Designing an antibody against KaiB

Look first at the histidine. Our target, the bacterial circadian clock protein KaiB, has just one in this sequence, on a helix beside a strip of hydrophobic side chains bordered by charged ones. Every structure and binding outcome here is predicted by computer, not measured.

Here is the target: MSTIKLRLYIAGRTATAEKAIRNLHRIASELEQRGEELDIEVNDVLERPQLAEDERILAAPLLIKKLPPPVRRIVGDLSEQEKILIGIDLVTDKGSGDEEA

And here is the starting antibody Fv: VH: QVQLVQSGAEVKKPGASVKVSCKAFGYIFWLHYIHWVRQAPGQGLEWVGWIYPFIGKTNYAQKFQGRVTMTRDTSISTAYMELSRLRSDDTAVYYCARSGWKMRGLDIWGQGTMVTVSS VL: DIQMTQSPSSVSASVGDRVTIACRASESILRYLNWYQQRPGKAPQLLIYAASNLQSGVPSRFSGSGSGTDFTLTINSLQPEDFATYYCQQARYSSSTFGGGTKLEIK

Co-folded model of the target and the binder:
Amino acid sequence: MSTIKLRLYIAGRTATAEKAIRNLHRIASELEQRGEELDIEVNDVLERPQLAEDERILAAPLLIKKLPPPVRRIVGDLSEQEKILIGIDLVTDKGSGDEEA
Amino acid sequence: QVQLVQSGAEVKKPGASVKVSCKAFGYIFWLHYIHWVRQAPGQGLEWVGWIYPFIGKTNYAQKFQGRVTMTRDTSISTAYMELSRLRSDDTAVYYCARSGWKMRGLDIWGQGTMVTVSS
Amino acid sequence: DIQMTQSPSSVSASVGDRVTIACRASESILRYLNWYQQRPGKAPQLLIYAASNLQSGVPSRFSGSGSGTDFTLTINSLQPEDFATYYCQQARYSSSTFGGGTKLEIK
Repeated sequence: MSTIKLRLYIAGRTATAEKAIRNLHRIASELEQRGEELDIEVNDVLERPQLAEDERILAAPLLIKKLPPPVRRIVGDLSEQEKILIGIDLVTDKGSGDEEA
Repeated sequence: QVQLVQSGAEVKKPGASVKVSCKAFGYIFWLHYIHWVRQAPGQGLEWVGWIYPFIGKTNYAQKFQGRVTMTRDTSISTAYMELSRLRSDDTAVYYCARSGWKMRGLDIWGQGTMVTVSS
Repeated sequence: DIQMTQSPSSVSASVGDRVTIACRASESILRYLNWYQQRPGKAPQLLIYAASNLQSGVPSRFSGSGSGTDFTLTINSLQPEDFATYYCQQARYSSSTFGGGTKLEIK
């Protein structure tokens, strides 16, 4: 079982950052219930500006799935949990026709 | 430097309450959990509970439910644990400790606060 | 609550020895197990998180293994500073539990 490595980058404690953190907790809980092992960090780029340059962060909040490969990046507040899981390649999109509705 | 600094030792009588503080330095306080762990003299570690400063949510070990209250003040990066209706077997060192997301362990510990309950 | 059982409760060893400490959970905790070292009179320090990940700054002679219910901490080539008490901790659920500890003494 490989570790799922997630990094959430925020830029200060904004309403959007708070929503992203809440939604990341929900995503993490879902992955944990599936038996996934998680390595999660949340970082504030206002406290660590070099990190924004190193990770090429141009917008926040930003979720990066670093492991398993491939690396995936999603900008925003991480609403719509199923779409986020598909977008970071942790759920297949088979049979996803009307799943958004 | 990242550290947690706790309030000083307390001596209490049975039936009283104690409130221990834990001030955080060098990291973003509201993004991490604060756990409280106690250790009676000569004994092992006992988990008391955690608080998540972001929203103030708490979770207490069943043994302490109804007697422990954990709070925080994010404006001064400080967590608190209050234990009420003290009895002699509450005599212990009380530690606060930080965790990231729960699988990352308790990576920063306070120095501990000795609480002595004696008649 | 999940019970965590450590064995042995104490062990005597010499500098240079390889020491293995076991921790057993009463039900599966996957790999959500942490190891701590506590020297006399000091706060605990994190050694290993998620069963096998070495915390930053911890010497490579420490290693962890296991999943499910059975876990081990191994110290290769024991050093004088390693004489301490070692605790495991389950972190699978919102409530946490520590093992009873293993005291490592110098022979």

Numbering runs sequentially along each chain. Antibody residues are labelled heavy-chain or light-chain, and the rest belong to KaiB. Each variant is made from, and compared with, the best design so far, which we call the parent.

Variant 1. We begin with heavy-chain p.Tyr33Glu in CDR-H1, where the tyrosine just grazes His25. Benchmarked against the parent, the variant ranks lower for predicted binding. The glutamate finds no lasting partner, and its charge may be unwelcome at this rather acidic site.

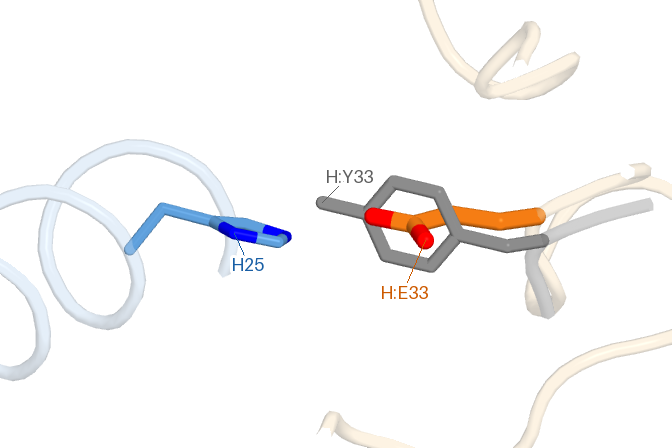
Heavy-chain p.Tyr33Glu beside His25, with the old side chain gray, the new one orange and the target blue. Only one of the repeated predictions is pictured each time, with dashes for its possible hydrogen bonds; the description keeps to bonds found in a majority of the models.

Variant 2. Heavy-chain p.Trp101Tyr/light-chain p.Tyr32Asn changes two rings. The CDR-H3 tryptophan lies against Leu24, His25, Ala28, Ile40 and Val42, while the CDR-L1 tyrosine skims Glu32 and Glu36 through Leu38. The pair makes the antibody bind worse in the model. Heavy-chain Tyr101 hydrogen-bonds to Glu32 but loses Leu24 and Val42, and the asparagine only brushes Glu37. Lost hydrophobic cover is plausible, though either mutation could be responsible.

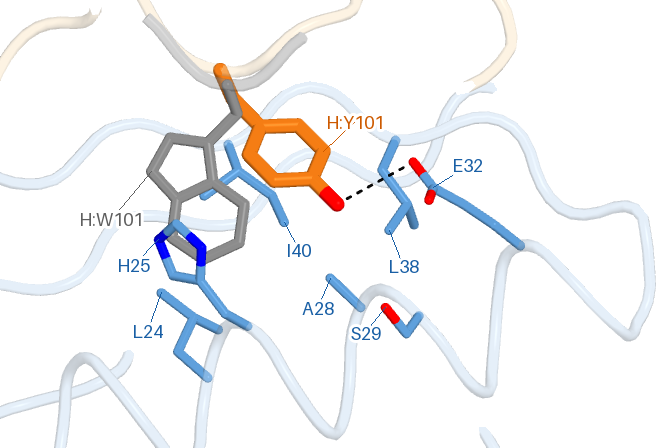
Heavy-chain p.Trp101Tyr among Leu24, His25, Ala28, Glu32 and Ile40.

Variant 3. Let's talk about heavy-chain p.Phe54Gln/light-chain p.Arg31Leu. The CDR-H2 phenylalanine nestles among Arg13, Glu18, Ile21 and Arg22, its backbone bonding to Arg13, and the CDR-L1 arginine forms a salt bridge with Glu37. The change hurts predicted binding badly. No reliable docking emerges, so we cannot separate losing the ring from losing the bridge.

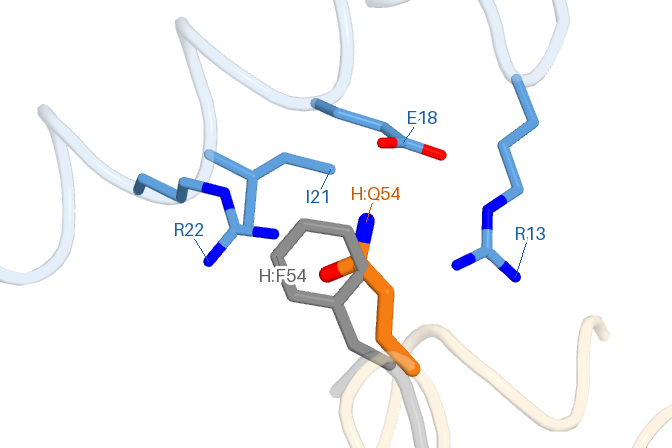
Heavy-chain p.Phe54Gln, laid onto the parent's pose, with Arg13, Glu18, Ile21 and Arg22.

Variant 4. Heavy-chain p.Tyr52Leu/p.Trp101Ile replaces a CDR-H2 tyrosine resting on His25 and the tryptophan spanning helix and strand. Against the parent, it ranks lower for computed binding. The leucine hardly reaches His25, and the isoleucine keeps only His25 and Ile40. Smaller aliphatic groups probably cannot cover what the rings do.

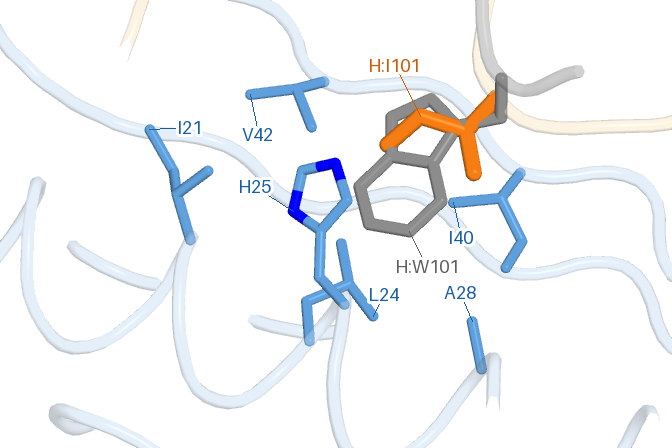
Heavy-chain p.Trp101Ile among Leu24, His25, Ala28, Ile40 and Val42.

Variant 5. Heavy-chain p.Tyr52Asn/p.Ile55Tyr alters that same tyrosine on His25 and a CDR-H2 isoleucine grazing Arg22. The antibody is predicted to bind about as before. The asparagine largely lets go of His25, while the new tyrosine meets both Arg22 and His25, so one ring may substitute for the other. We keep the parent.

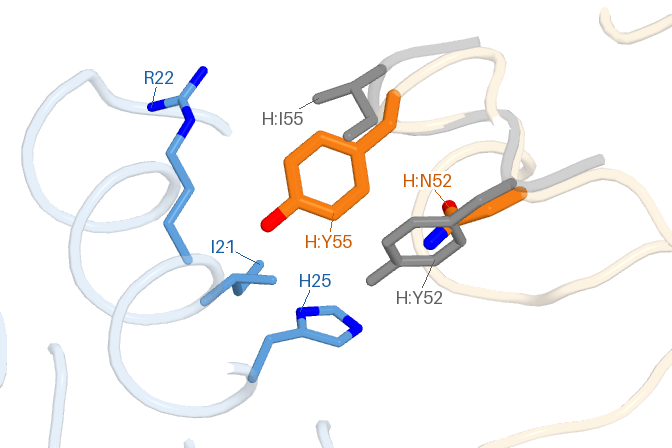
Heavy-chain p.Tyr52Asn/p.Ile55Tyr near Ile21, Arg22 and His25.

Variant 6. Consider heavy-chain p.Leu31Phe in CDR-H1, where the leucine touches Val42. It helps predicted binding. The ring reaches Ile10, Val42, Asn43 and Asp44, and this broader cover of the strands seems to outweigh contacts that its loop neighbours surrender. This becomes the parent.

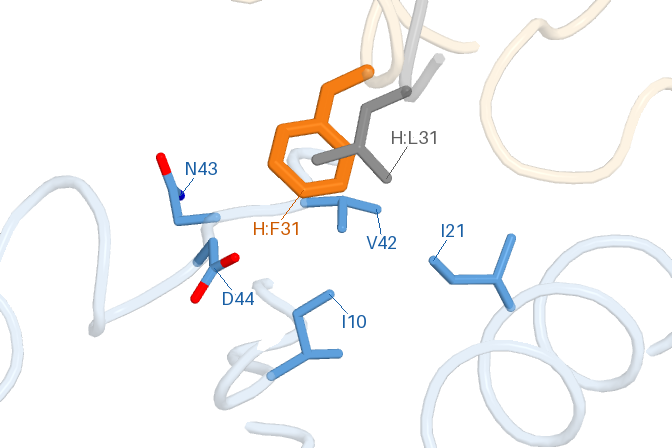
Heavy-chain p.Leu31Phe with Ile10, Val42, Asn43 and Asp44.

Variant 7. Heavy-chain p.Phe54Arg replaces a ring now surrounded by Ile10, Arg13, Ala17, Glu18 and Ile21. Benchmarked against the parent, it ranks far lower for predicted binding. The model cannot place the antibody with confidence. A positive charge beside Arg13, in a partly hydrophobic pocket, is a likely cause.

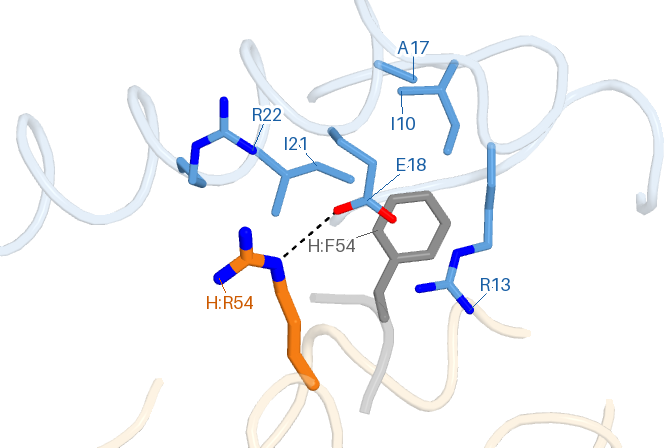
Heavy-chain p.Phe54Arg with Ile10, Arg13, Ala17, Glu18 and Ile21.

Variant 8. Heavy-chain p.Tyr52Asp/p.Phe54Leu changes that ring along with the tyrosine, now lying on Ile21 and His25. Together they make modelled binding much worse. The leucine holds only Ile21, the aspartate scarcely meets His25, and heavy-chain Tyr33 loses a hydrogen bond to that histidine. The grip on the helix appears to loosen, with neither mutation separately accountable.

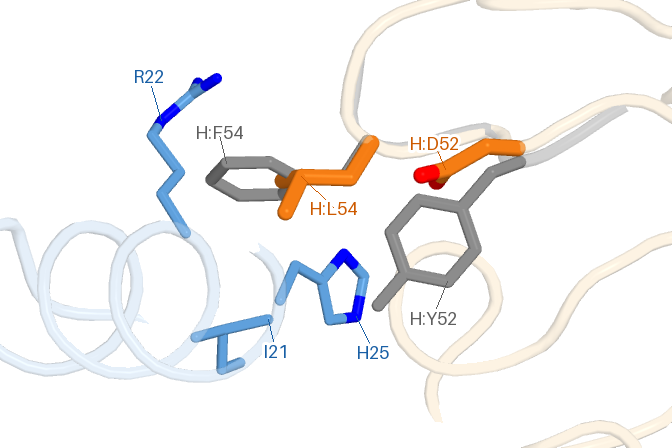
Heavy-chain p.Tyr52Asp/p.Phe54Leu near Ile21, Arg22 and His25, with the parent laid onto the new pose.

Variant 9. Let's turn to heavy-chain p.Tyr33Phe, at the tyrosine that hydrogen-bonds to His25 in this parent. It hurts predicted binding. The ring still leans on His25, but the bond is gone, which suggests that the hydroxyl matters.

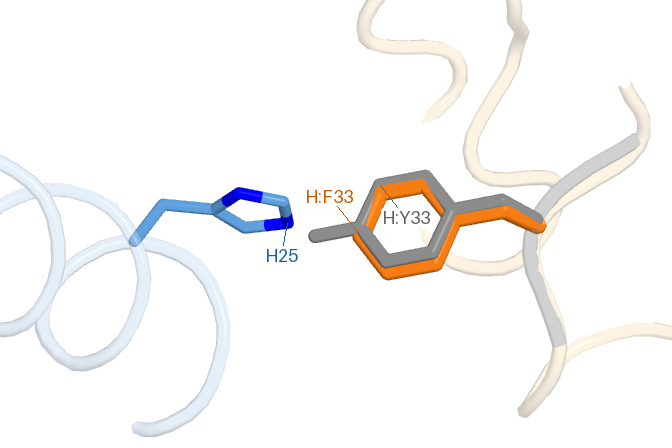
Heavy-chain p.Tyr33Phe beside His25.

Variant 10. Heavy-chain p.Trp30Tyr/p.Lys102Tyr replaces a CDR-H1 tryptophan against Arg13 and a CDR-H3 lysine that forms a salt bridge with Glu32 and touches Leu38 and Ile40. It ranks above the parent for computed binding. Heavy-chain Tyr30 keeps Arg13, while heavy-chain Tyr102 covers Ala28, Glu32, Leu38 and Ile40 and bonds to the Ser29 backbone. Light-chain Arg92 takes over the salt bridge. Extra packing with Glu32 still paired may explain the gain, though neither mutation is isolated. We carry both forward.

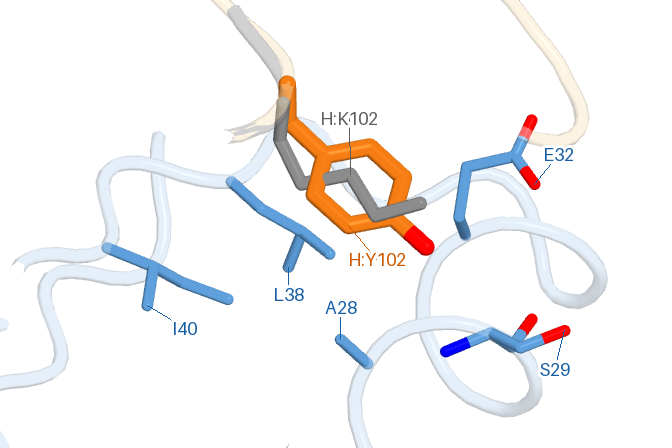
Heavy-chain p.Lys102Tyr among Ala28, Ser29, Glu32, Leu38 and Ile40.

Variant 11. Heavy-chain p.Trp101Phe changes the ring on Leu24, His25, Ile40 and Val42. It makes the antibody a weaker predicted binder. Phenylalanine touches the same residues, so the contacts alone do not explain this. Perhaps the larger indole fills the space more fully.

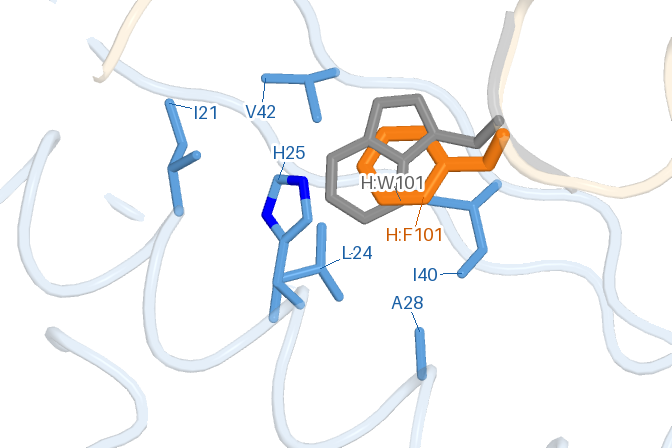
Heavy-chain p.Trp101Phe among Leu24, His25, Ile40 and Val42.

Variant 12. Now take heavy-chain p.Phe31Ile/light-chain p.Arg31Tyr. The phenylalanine covers Ile10 and Val42 through Asp44, and the arginine pairs with Glu37. Predicted binding hardly changes, and the parent stays. The isoleucine keeps Val42 and Asn43, the new tyrosine bonds to the Leu38 backbone, and heavy-chain Tyr30 bonds to Asp44. These bonds may offset the lost salt bridge and reduced packing by heavy-chain Tyr102.

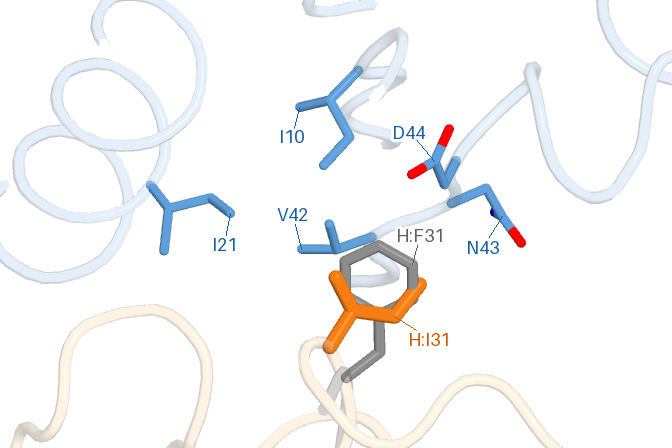
Heavy-chain p.Phe31Ile with Ile10, Val42, Asn43 and Asp44.

Variant 13. Heavy-chain p.Ile55His replaces an isoleucine now settled against Glu18, Ile21 and Arg22. Compared with the parent, it ranks far lower for predicted binding. The histidine keeps Arg22 and hydrogen-bonds to His25 but leaves Glu18 and Ile21, and its neighbours lose helix contacts too. The new bond apparently cannot repay that packing.

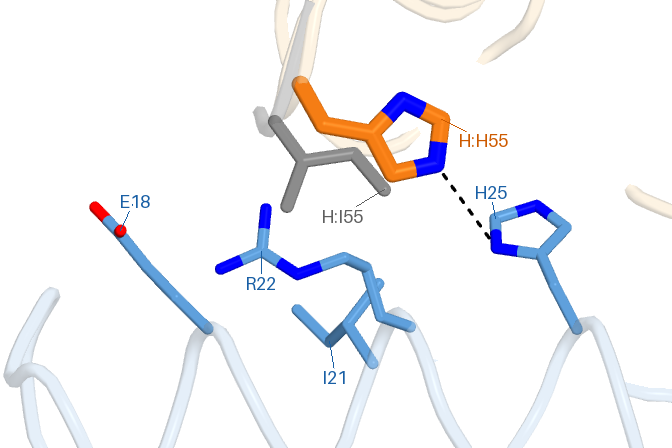
Heavy-chain p.Ile55His with Glu18, Ile21, Arg22 and His25.

Variant 14. Light-chain p.Tyr93Asn sits in CDR-L3, where the tyrosine touches Glu32 and Gln33 and bonds to Glu32 through its backbone. The antibody is expected to bind much the same, so we keep the parent. The backbone bond survives, suggesting that the ring adds little.

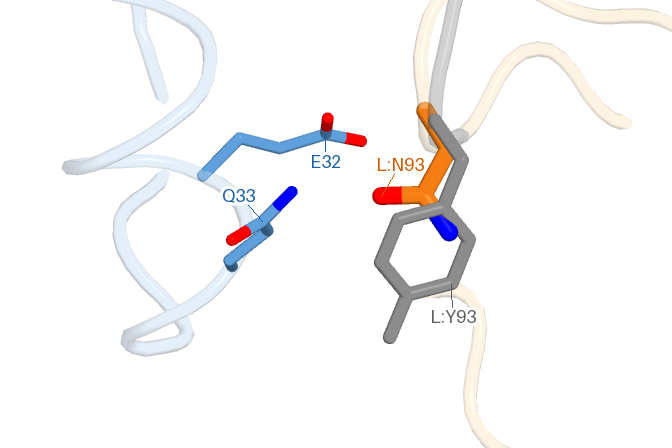
Light-chain p.Tyr93Asn beside Glu32 and Gln33.

Variant 15. Let's talk about heavy-chain p.Tyr52Met, at the ring on Ile21 and His25. It hurts modelled binding. Methionine only brushes Ile21 and misses His25, probably because a flexible chain lacks the broad face this helix favors.

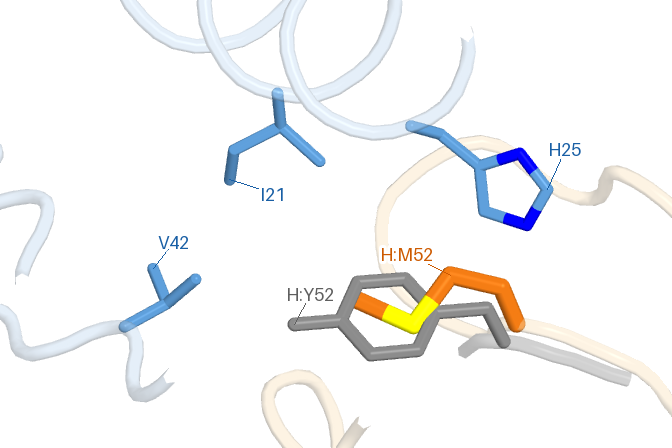
Heavy-chain p.Tyr52Met near Ile21, His25 and Val42.

Variant 16. Heavy-chain p.Phe31Leu returns the starting residue to the place where phenylalanine covers Ile10 and Val42 through Asp44. It ranks above the parent for predicted binding, and we adopt it. Leucine touches only Val42 and Asn43, but heavy-chain Tyr30 gains a hydrogen bond to Asp44, as it does beside isoleucine. A smaller neighbour may make room for that tyrosine, which is absent in variant 6, where the preference runs the other way.

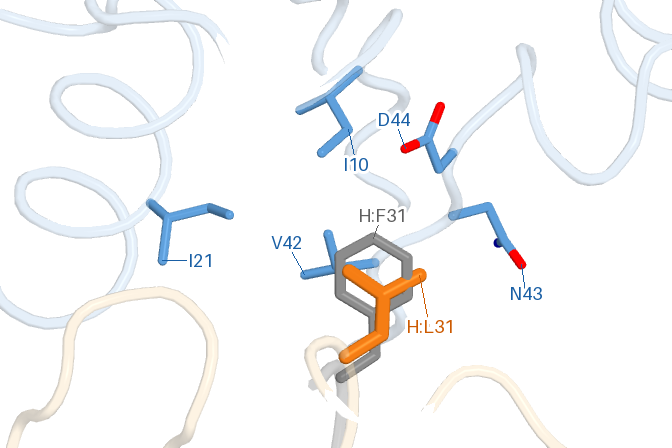
Heavy-chain p.Phe31Leu with Ile10, Val42, Asn43 and Asp44.

Variant 17. Heavy-chain p.Phe54Asp replaces the ring among Ile10, Arg13, Ala17, Glu18 and Ile21. It leaves predicted binding about the same, and the parent stands. Aspartate keeps Ile21 and gains a salt bridge and a backbone hydrogen bond to Arg13. These seem to compensate for lost packing and the like charge of nearby Glu18.

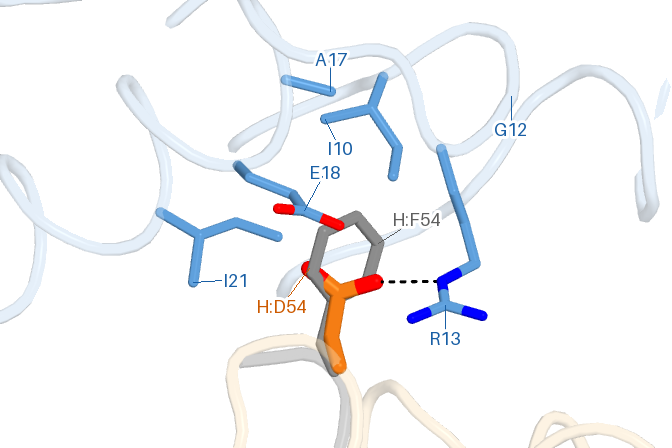
Heavy-chain p.Phe54Asp with Ile10, Arg13, Ala17, Glu18 and Ile21.

The best design overall is variant 16. It differs from the start only by heavy-chain p.Trp30Tyr/p.Lys102Tyr, yet it ranks far higher for predicted binding, with a confidently modelled interface.

Here is its sequence: VH: QVQLVQSGAEVKKPGASVKVSCKAFGYIFYLHYIHWVRQAPGQGLEWVGWIYPFIGKTNYAQKFQGRVTMTRDTSISTAYMELSRLRSDDTAVYYCARSGWYMRGLDIWGQGTMVTVSS VL: DIQMTQSPSSVSASVGDRVTIACRASESILRYLNWYQQRPGKAPQLLIYAASNLQSGVPSRFSGSGSGTDFTLTINSLQPEDFATYYCQQARYSSSTFGGGTKLEIK

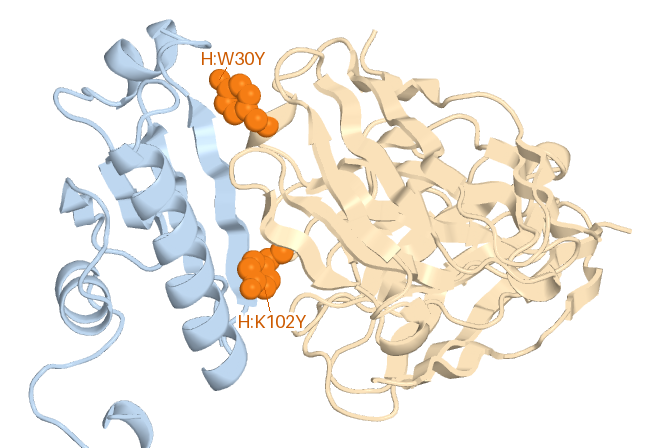
The final complex, with KaiB pale blue, the antibody pale orange and side chains that differ from the start as orange spheres.

So what does KaiB want? The predictions favor broad aromatics between its helix and strand: heavy-chain Trp101 over Leu24, His25, Ile40 and Val42, with heavy-chain Tyr102 alongside. Along the helix, they favor the hydroxyl of heavy-chain Tyr33 and the ring of heavy-chain Tyr52 at His25, and hydrophobic heavy-chain Ile55 at Ile21. Heavy-chain position 54 accepts either phenylalanine for packing or aspartate to pair with Arg13. Choose heavy-chain positions 30 and 31 together, with tyrosine reaching Asp44 and leucine beside it.

At the acidic rim, the favored design places heavy-chain Arg104 at Asp39, light-chain Arg31 at Glu37 and light-chain Arg92 at Glu32, while light-chain position 93 can do without its ring. The predictions advise against arginine at heavy-chain position 54, shrinking the central tryptophan, and trading packing on the helix for a hydrogen bond.